User: The target is a Bacillales protein of the bacteriocin-protection, YdeI or OmpD-associated family, possibly a single domain, and the binder is a nanobody.

Target sequence: MKFSRMVKLDDIYIIVGLKQQTVRKKSTASSQRVKDYIDDIPKIEEDLADVPKELAFYQSLTSGYKKDWARYVYSAKQEATREKRRQEMKEILSLGFKTKELYRQGK

Starting design: QVQLQESGGGLVQAGGSLRLSCAASGSTSGINLMGWYRQAPGKQRELVAVIAGGATVYADSVKGRFTISRDNAKNTVYLQMDSLRPEDTAVYYCNANRPPFRGPEYWGQGTQVTVSS

In silico complex, binder last:
Amino acid sequence: MKFSRMVKLDDIYIIVGLKQQTVRKKSTASSQRVKDYIDDIPKIEEDLADVPKELAFYQSLTSGYKKDWARYVYSAKQEATREKRRQEMKEILSLGFKTKELYRQGK
Amino acid sequence: QVQLQESGGGLVQAGGSLRLSCAASGSTSGINLMGWYRQAPGKQRELVAVIAGGATVYADSVKGRFTISRDNAKNTVYLQMDSLRPEDTAVYYCNANRPPFRGPEYWGQGTQVTVSS
Repeated sequence: MKFSRMVKLDDIYIIVGLKQQTVRKKSTASSQRVKDYIDDIPKIEEDLADVPKELAFYQSLTSGYKKDWARYVYSAKQEATREKRRQEMKEILSLGFKTKELYRQGK
Repeated sequence: QVQLQESGGGLVQAGGSLRLSCAASGSTSGINLMGWYRQAPGKQRELVAVIAGGATVYADSVKGRFTISRDNAKNTVYLQMDSLRPEDTAVYYCNANRPPFRGPEYWGQGTQVTVSS
């Protein structure tokens, strides 16, 4: 079971990420479970470039929901898995669901 | 049912500006994505801009020149078009969606924008 828990980050953390594209907060551990994937949000936006309605919807989400999608796609190590998750993400966003969990509950 | 009515089109010289408006009326609750498309003669309809919850996406050809905005109290979306070029000449269509975004959508009848050199 993947963690769907979001770590709420204050505005200072988000601002630092936006201001310094190459600067990230120092990880407190090497664990993948503490990574918040904020630096992968621009990659998600690139992945959605061919679906502009879904992109606009994604961009309208709170920081936590954006990071959840980034985690879902980019925590996968294999490119084939990442591509499957990108296509799933596009489908779920096209249906107007903010998360995969909300999509599962609405089914 | 939702009705979309565009206004603000017309003839303008290159380098000029126009502001398009699209008023939504009828059963508008749940419409969370609105946008502008355009169709030039002999071409397929193409996306110009979309807005969802204040977030905006633009076609590359209009970035920096066009601005989409929305007044939720009036259920109206705007397209401010600056630095207009002859290649912006098209019929501009307002579009609105409830989820699913790939399903049924609402379209206006279009407003002509003509940019002369």

How does this design sit?

Expert: All structures and effects here are computed, and none is measured. Numbering is sequential along each chain, not by an antibody scheme.

The nanobody covers two helical stretches of the target. Its Tyr37, Asn95 and Asn97 hydrogen-bond to target Lys53, which also forms a salt bridge with binder Glu105. CDR2 rests on target Pro52, Leu55, Ala56, Gln59 and Ser60. In CDR3, Phe101 lies against target Lys53, Phe57 and Ser94, with a backbone hydrogen bond to Ser94, while Arg102 pairs with target Glu54.

User: What does L33I do in CDR1?

Expert: The mutant ranks higher and becomes the parent sequence. Like leucine, Ile33 packs against target Lys53, so its branching may simply adjust the fit. Binder Pro99 gains target Leu95 and Phe101 gains target Glu54, while Val57 leaves target Pro52 and Pro100 loosens from target Leu95.

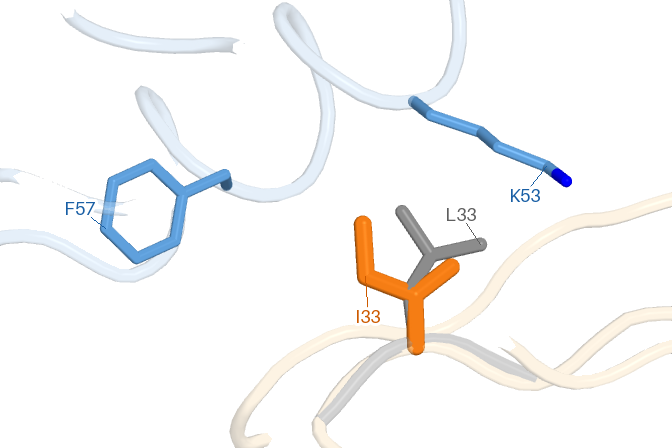
L33I near target Lys53 and Phe57, with the old binder overlaid on the new pose: old side chain gray, new one orange, target residues blue. Only one of the repeated predictions is pictured each time, with dashes for its possible hydrogen bonds; the text goes by what most predictions agree on, which may be fewer bonds.

User: And P99F, in CDR3?

Expert: It is predicted to be highly damaging. Pro99 rests on target Leu95 and Gly96, whereas phenylalanine touches Phe57 and Gly96. The binder shifts, and its Arg102 loses the salt bridge to target Glu54. Proline's compact, rigid ring may help shape this loop.

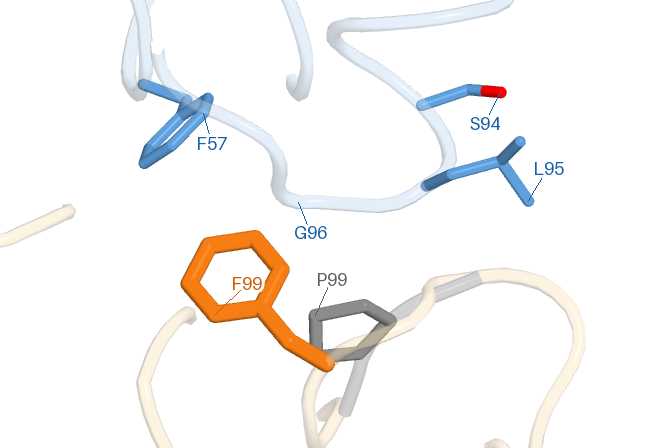
P99F with target Phe57, Ser94, Leu95 and Gly96.

User: What about G54E in CDR2 with P104E in CDR3?

Expert: This mutant ranks lower. Neither position touches the target steadily, before or after, yet binder Phe101 loses target Lys53 and Glu54, and Pro99 loses target Leu95. The effect seems indirect and cannot be assigned to either substitution.

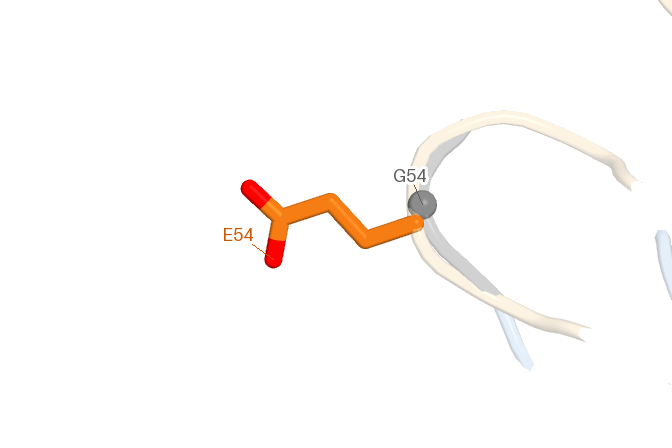
G54E, with no target residue near enough to draw.

User: How does P100N fare in CDR3?

Expert: It ranks much lower. Pro100 only grazes target Ser94 and Leu95, while asparagine settles against Leu95 as the binder moves. That closer contact does not explain the drop; losing proline's restraint on the backbone might.

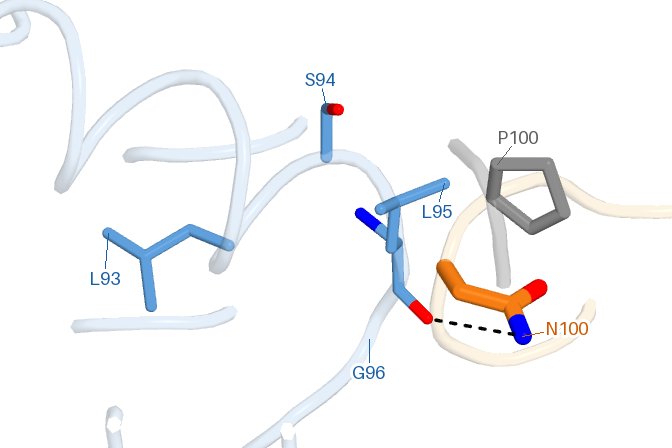
P100N near target Leu93, Ser94, Leu95 and Gly96, with the old binder overlaid on the new pose.

User: And G103S with P104E, both in CDR3?

Expert: The pair is predicted to be beneficial, and both are carried forward. Contacts offer no explanation: neither position engages the target steadily in either design, and binder Arg102 even lets go of target Glu54 and Ser94. Glu104 now appears in both a better and a worse mutant, so its own contribution is unclear.

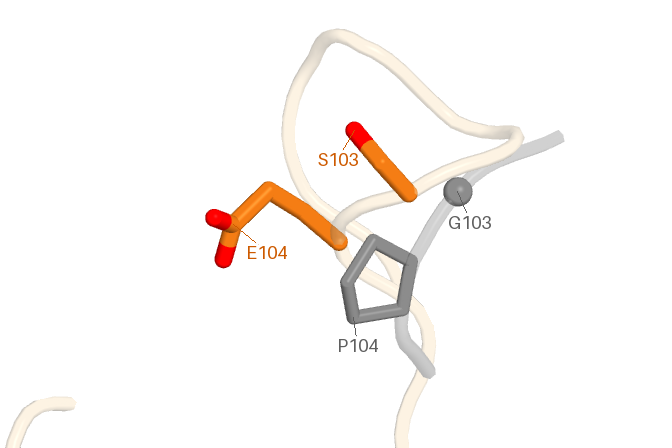
G103S and P104E, with no target residue near enough to draw.

User: What happens with V50P and A52E in CDR2?

Expert: Together they are predicted to be very harmful. In the parent sequence, Val50 touches target Lys53 and Ala52 touches target Ala56; the mutant has no reliable placement. Proline could distort the strand, or glutamate could bring charge into a nonpolar contact.

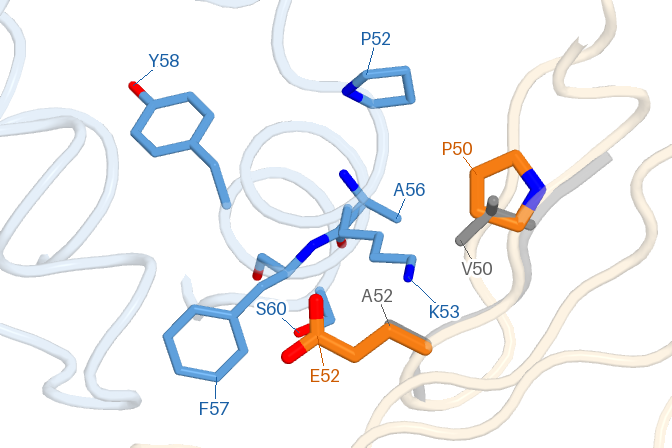
V50P and A52E overlaid on the earlier pose, near target Pro52, Lys53, Ala56 and Phe57.

User: What about F101G in CDR3?

Expert: The substitution is predicted to be strongly deleterious. Phe101 lies against target Glu54, Phe57 and Ser94 and bonds to the Ser94 backbone. Glycine offers only a backbone hydrogen bond, now to target Leu95, and binder Ile33 and Asn97 stop packing on target Lys53. The ring probably helps hold the interface in register.

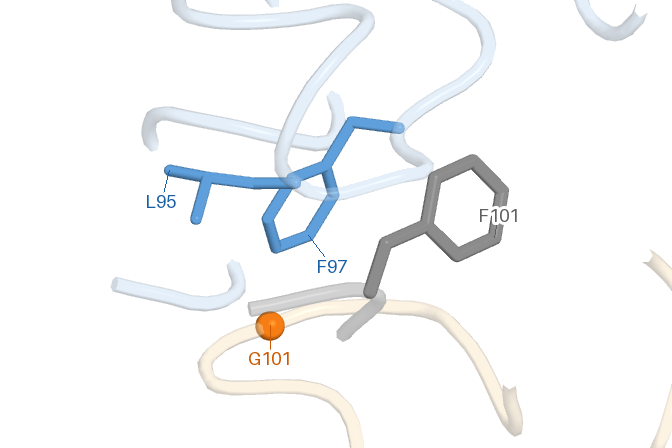
F101G near target Leu95 and Phe97, with the old binder overlaid on the new pose.

User: And I33D in CDR1, with A52T and A55Y in CDR2?

Expert: The mutant ranks far lower, with no dependable binding position. The original residues pack on target Lys53, on Ala56, and on Gln59 and Ser60, respectively. Aspartate might pair with a lysine, but it gives up a nonpolar surface, and tyrosine may be too bulky against the helix. Any of the three could be responsible.

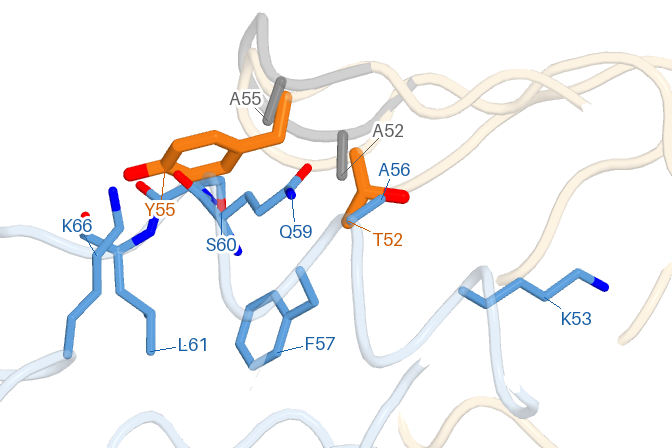
A52T and A55Y overlaid on the earlier pose, near target Ala56, Phe57, Gln59 and Ser60.

User: How about R102Y in CDR3?

Expert: It is predicted to be harmful. In the current parent sequence, Arg102 forms a salt bridge with target Glu91. Tyrosine instead hydrogen-bonds to target Glu54 and leans on Ser94. With acidic residues nearby, positive charge seems the better match.

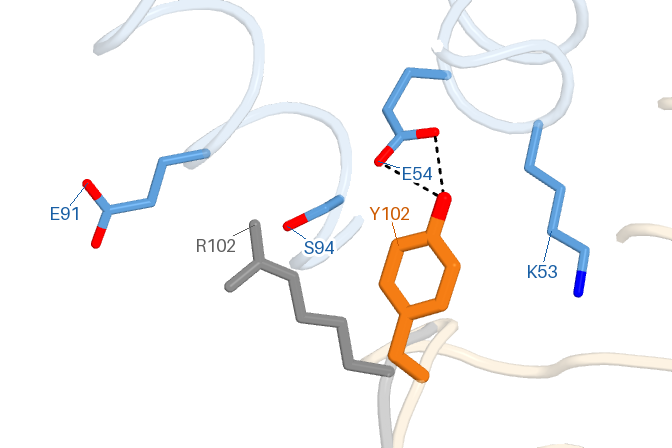
R102Y with target Lys53, Glu54, Glu91 and Ser94.

User: What does V57W do in CDR2?

Expert: It ranks much lower. Val57 fits against target Leu55 and Ala56, but tryptophan sits on Pro52. The pose changes, and binder Arg102 separates from target Glu91. The large ring probably cannot fit where valine does.

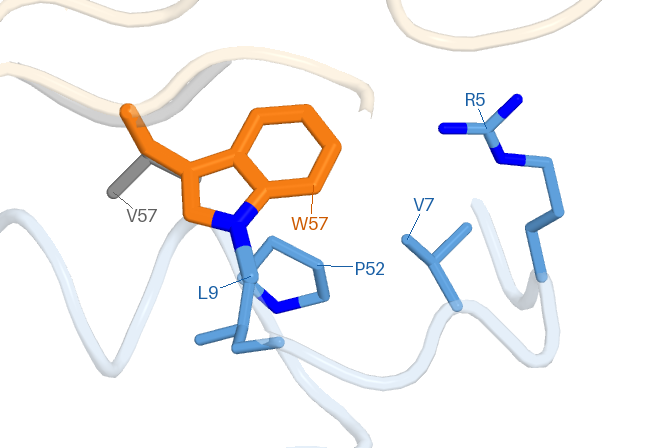
V57W near target Arg5, Val7, Leu9 and Pro52, with the old binder overlaid on the new pose.

User: And A55P and V57I in CDR2, plus N97L in CDR3?

Expert: This combination is predicted to be severely damaging, and its placement is uncertain. Ala55 and Val57 normally line the target helix from Leu55 to Ser60, and Asn97 hydrogen-bonds to target Lys53. Leucine's side chain cannot make that bond, though the CDR2 substitutions could also disturb the fit.

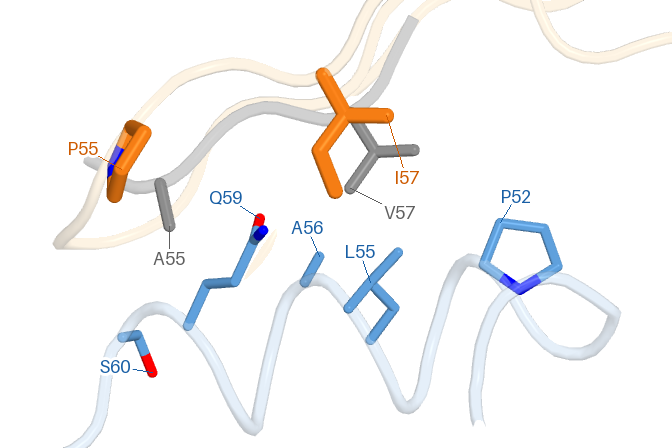
A55P and V57I with target Pro52, Leu55, Ala56, Gln59 and Ser60.

User: What if N97L comes with F101L?

Expert: That also ranks far lower, without a trustworthy pose. The binder gives up both the amide that bonds to target Lys53 and the ring that lies on target Glu54, Phe57 and Ser94. Their separate costs are unknown.

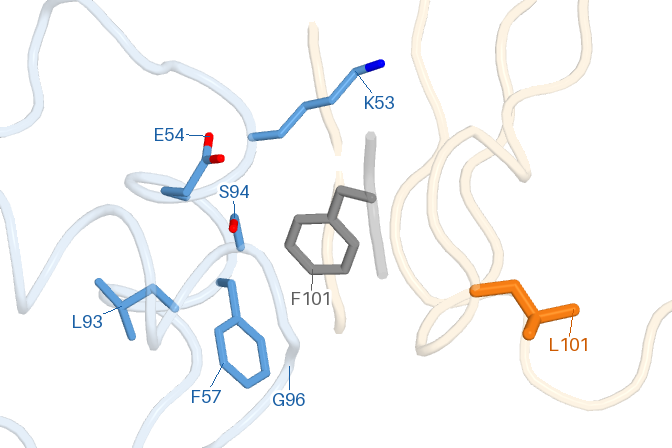
F101L overlaid on the earlier pose, near target Lys53, Glu54, Phe57 and Ser94.

User: What about N32L in CDR1, with A52V and T56E in CDR2?

Expert: The trio is predicted to be advantageous and joins the parent sequence. Asn32 only brushes target Phe57, whereas leucine packs against it. Val52 keeps alanine's contact with target Ala56 and extends to Phe57 and Ser60. Binder position 56 stays at the fringe of target Gln59. The pose adjusts, and binder Arg102 switches from target Glu91 back to Glu54. Better nonpolar coverage of Phe57 is a plausible reason, although no substitution is isolated.

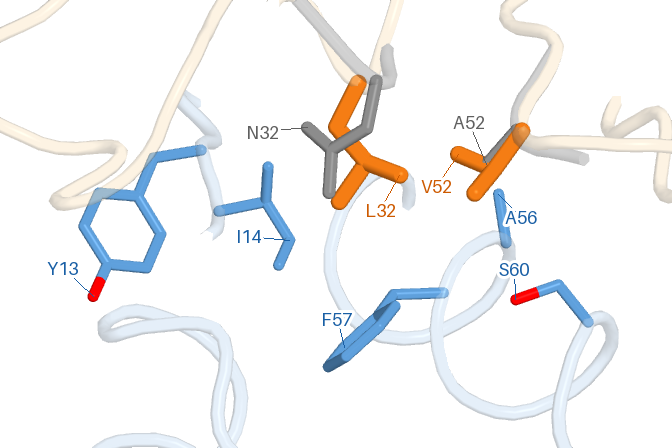
N32L and A52V near target Ala56, Phe57 and Ser60, with the old binder overlaid on the new pose.

User: And I33Y in CDR1 with P100A in CDR3?

Expert: They are predicted to be highly deleterious, leaving no credible placement. Ile33 packs on target Lys53, and Pro100 now rests on target Leu95. Tyrosine may crowd the lysine, while alanine may loosen the loop, as suspected for asparagine at that position.

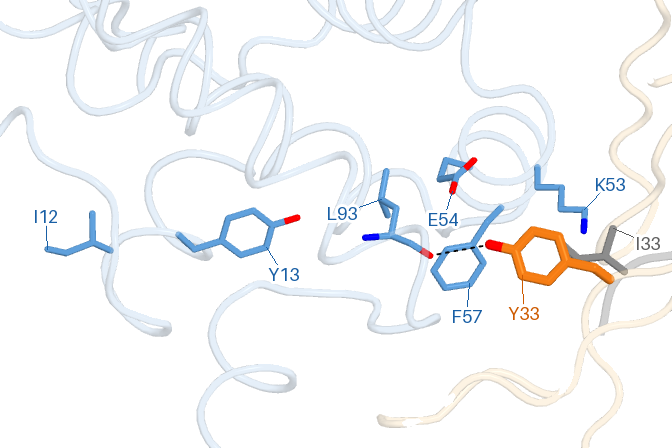
I33Y with target Tyr13, Lys53, Glu54 and Phe57.

User: How does F101Y fare?

Expert: It ranks far lower, and no pose is reliable. Phe101 is by now surrounded by target Lys53, Glu54, Phe57, Ser94 and Gly96. Tyrosine adds only a hydroxyl, so this site may lack the room or a bonding partner for it. Together with the glycine result, this suggests a need for a closely fitting nonpolar ring.

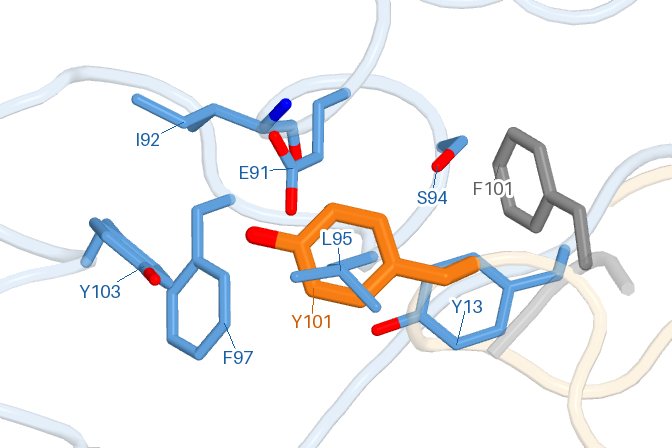
F101Y overlaid on the earlier pose, near target Glu91, Ser94, Leu95 and Phe97.

User: What about the reversions I33L and E56T, together with N97L?

Expert: The mutant is predicted to be very harmful. Leu33 still packs on target Lys53, and Thr56 stays marginal to target Gln59. Leu97, however, loses the hydrogen bond to Lys53 and hardly reaches it. The binder slides, its Phe101 leaving target Lys53 and Glu54 and moving its backbone bond from Ser94 to Leu95. N97L is the main suspect, since each mutant carrying it fares badly, but it never appears alone.

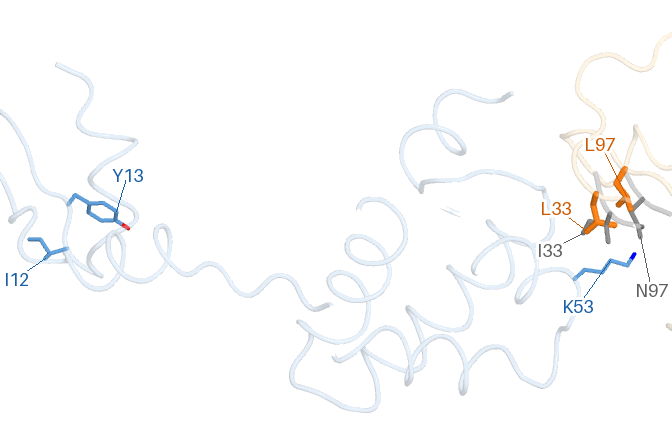
I33L and N97L with target Ile12, Tyr13 and Lys53.

User: And I33L with G54D?

Expert: This pair is predicted to be neutral, so the parent sequence stays. The pose shifts, but Leu33 keeps the contact with target Lys53, and Asp54, like glycine, has no steady partner. Isoleucine's earlier edge may depend on context, or the two substitutions may offset each other.

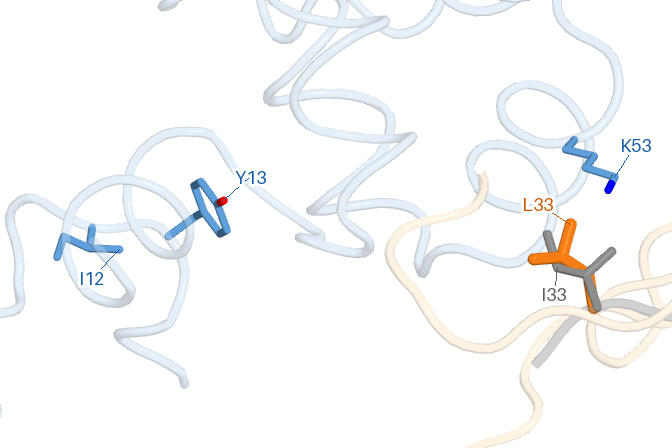
I33L with target Ile12, Tyr13 and Lys53.

User: What do Y58N in CDR2 and N97W in CDR3 do?

Expert: The mutant ranks much lower and cannot be placed with confidence. Tyr58 only skims target Ser4, whereas Asn97 bonds to target Lys53. Replacing that small amide with a bulky ring is the likelier problem, though Tyr58 could support the nanobody's own structure.

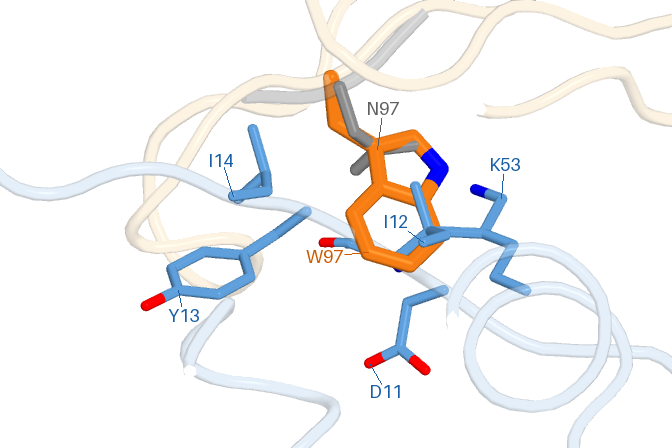
N97W overlaid on the earlier pose, near target Asp11, Ile12, Tyr13 and Lys53.

User: And L32M in CDR1?

Expert: It is predicted to be tolerated, ranking about level, and Leu32 is kept. Methionine also packs against target Phe57, with a shift in pose. Either medium-sized nonpolar side chain seems to serve.

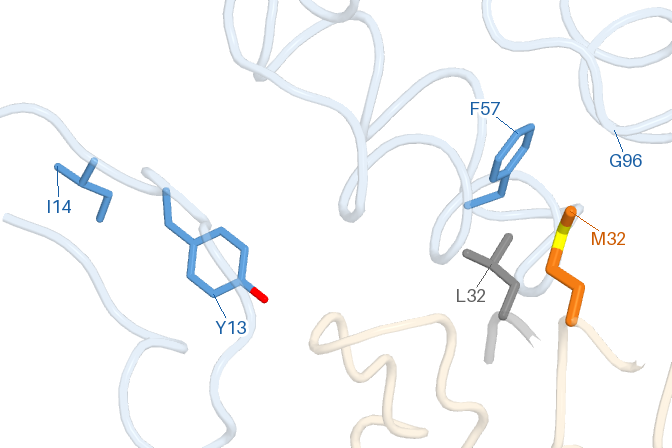
L32M with target Tyr13, Ile14, Phe57 and Gly96.

User: Which design is best overall?

Expert: The one carrying N32L, L33I, A52V, T56E, G103S and P104E. It ranks far higher than the start, and its interface is predicted with confidence.

Final design: QVQLQESGGGLVQAGGSLRLSCAASGSTSGILIMGWYRQAPGKQRELVAVIVGGAEVYADSVKGRFTISRDNAKNTVYLQMDSLRPEDTAVYYCNANRPPFRSEEYWGQGTQVTVSS

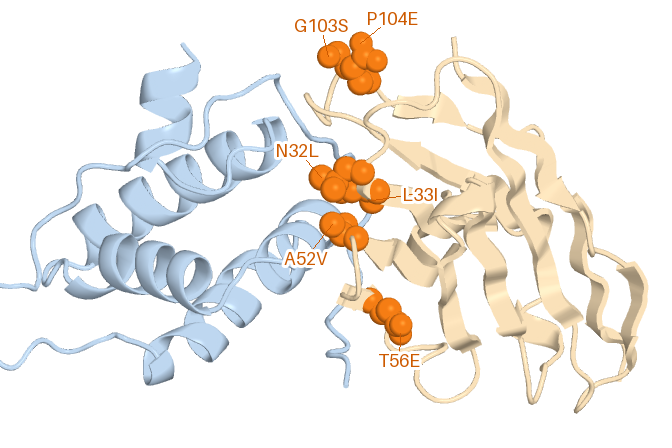
The final complex, with the target pale blue, the binder pale orange and side chains that differ from the start as orange spheres.

User: What does this target want from a binder?

Expert: The predictions favor a polar cradle for target Lys53, with hydrogen bonds from binder Asn95 and Asn97 and a salt bridge from Glu105. Tyr37 and an isoleucine or leucine at 33 pack alongside. They also favor phenylalanine at binder position 101, between the target's two helical stretches, prolines at 99 and 100 beside target Leu95 and Gly96, and arginine at 102 facing target Glu54 or Glu91.

Around target Phe57 and its helix, modest nonpolar side chains do best: leucine or methionine at binder position 32, valine at 52 and 57, and alanine at 55.

The predictions argue against shrinking Phe101 or adding a hydroxyl to it, replacing either of those prolines, swapping Arg102 for tyrosine, or putting tryptophan at 57. With less certainty, because the substitutions come in groups, they also disfavor losing Asn97, placing acidic residues at 33 or 52, and adding bulky rings at 33 or 55.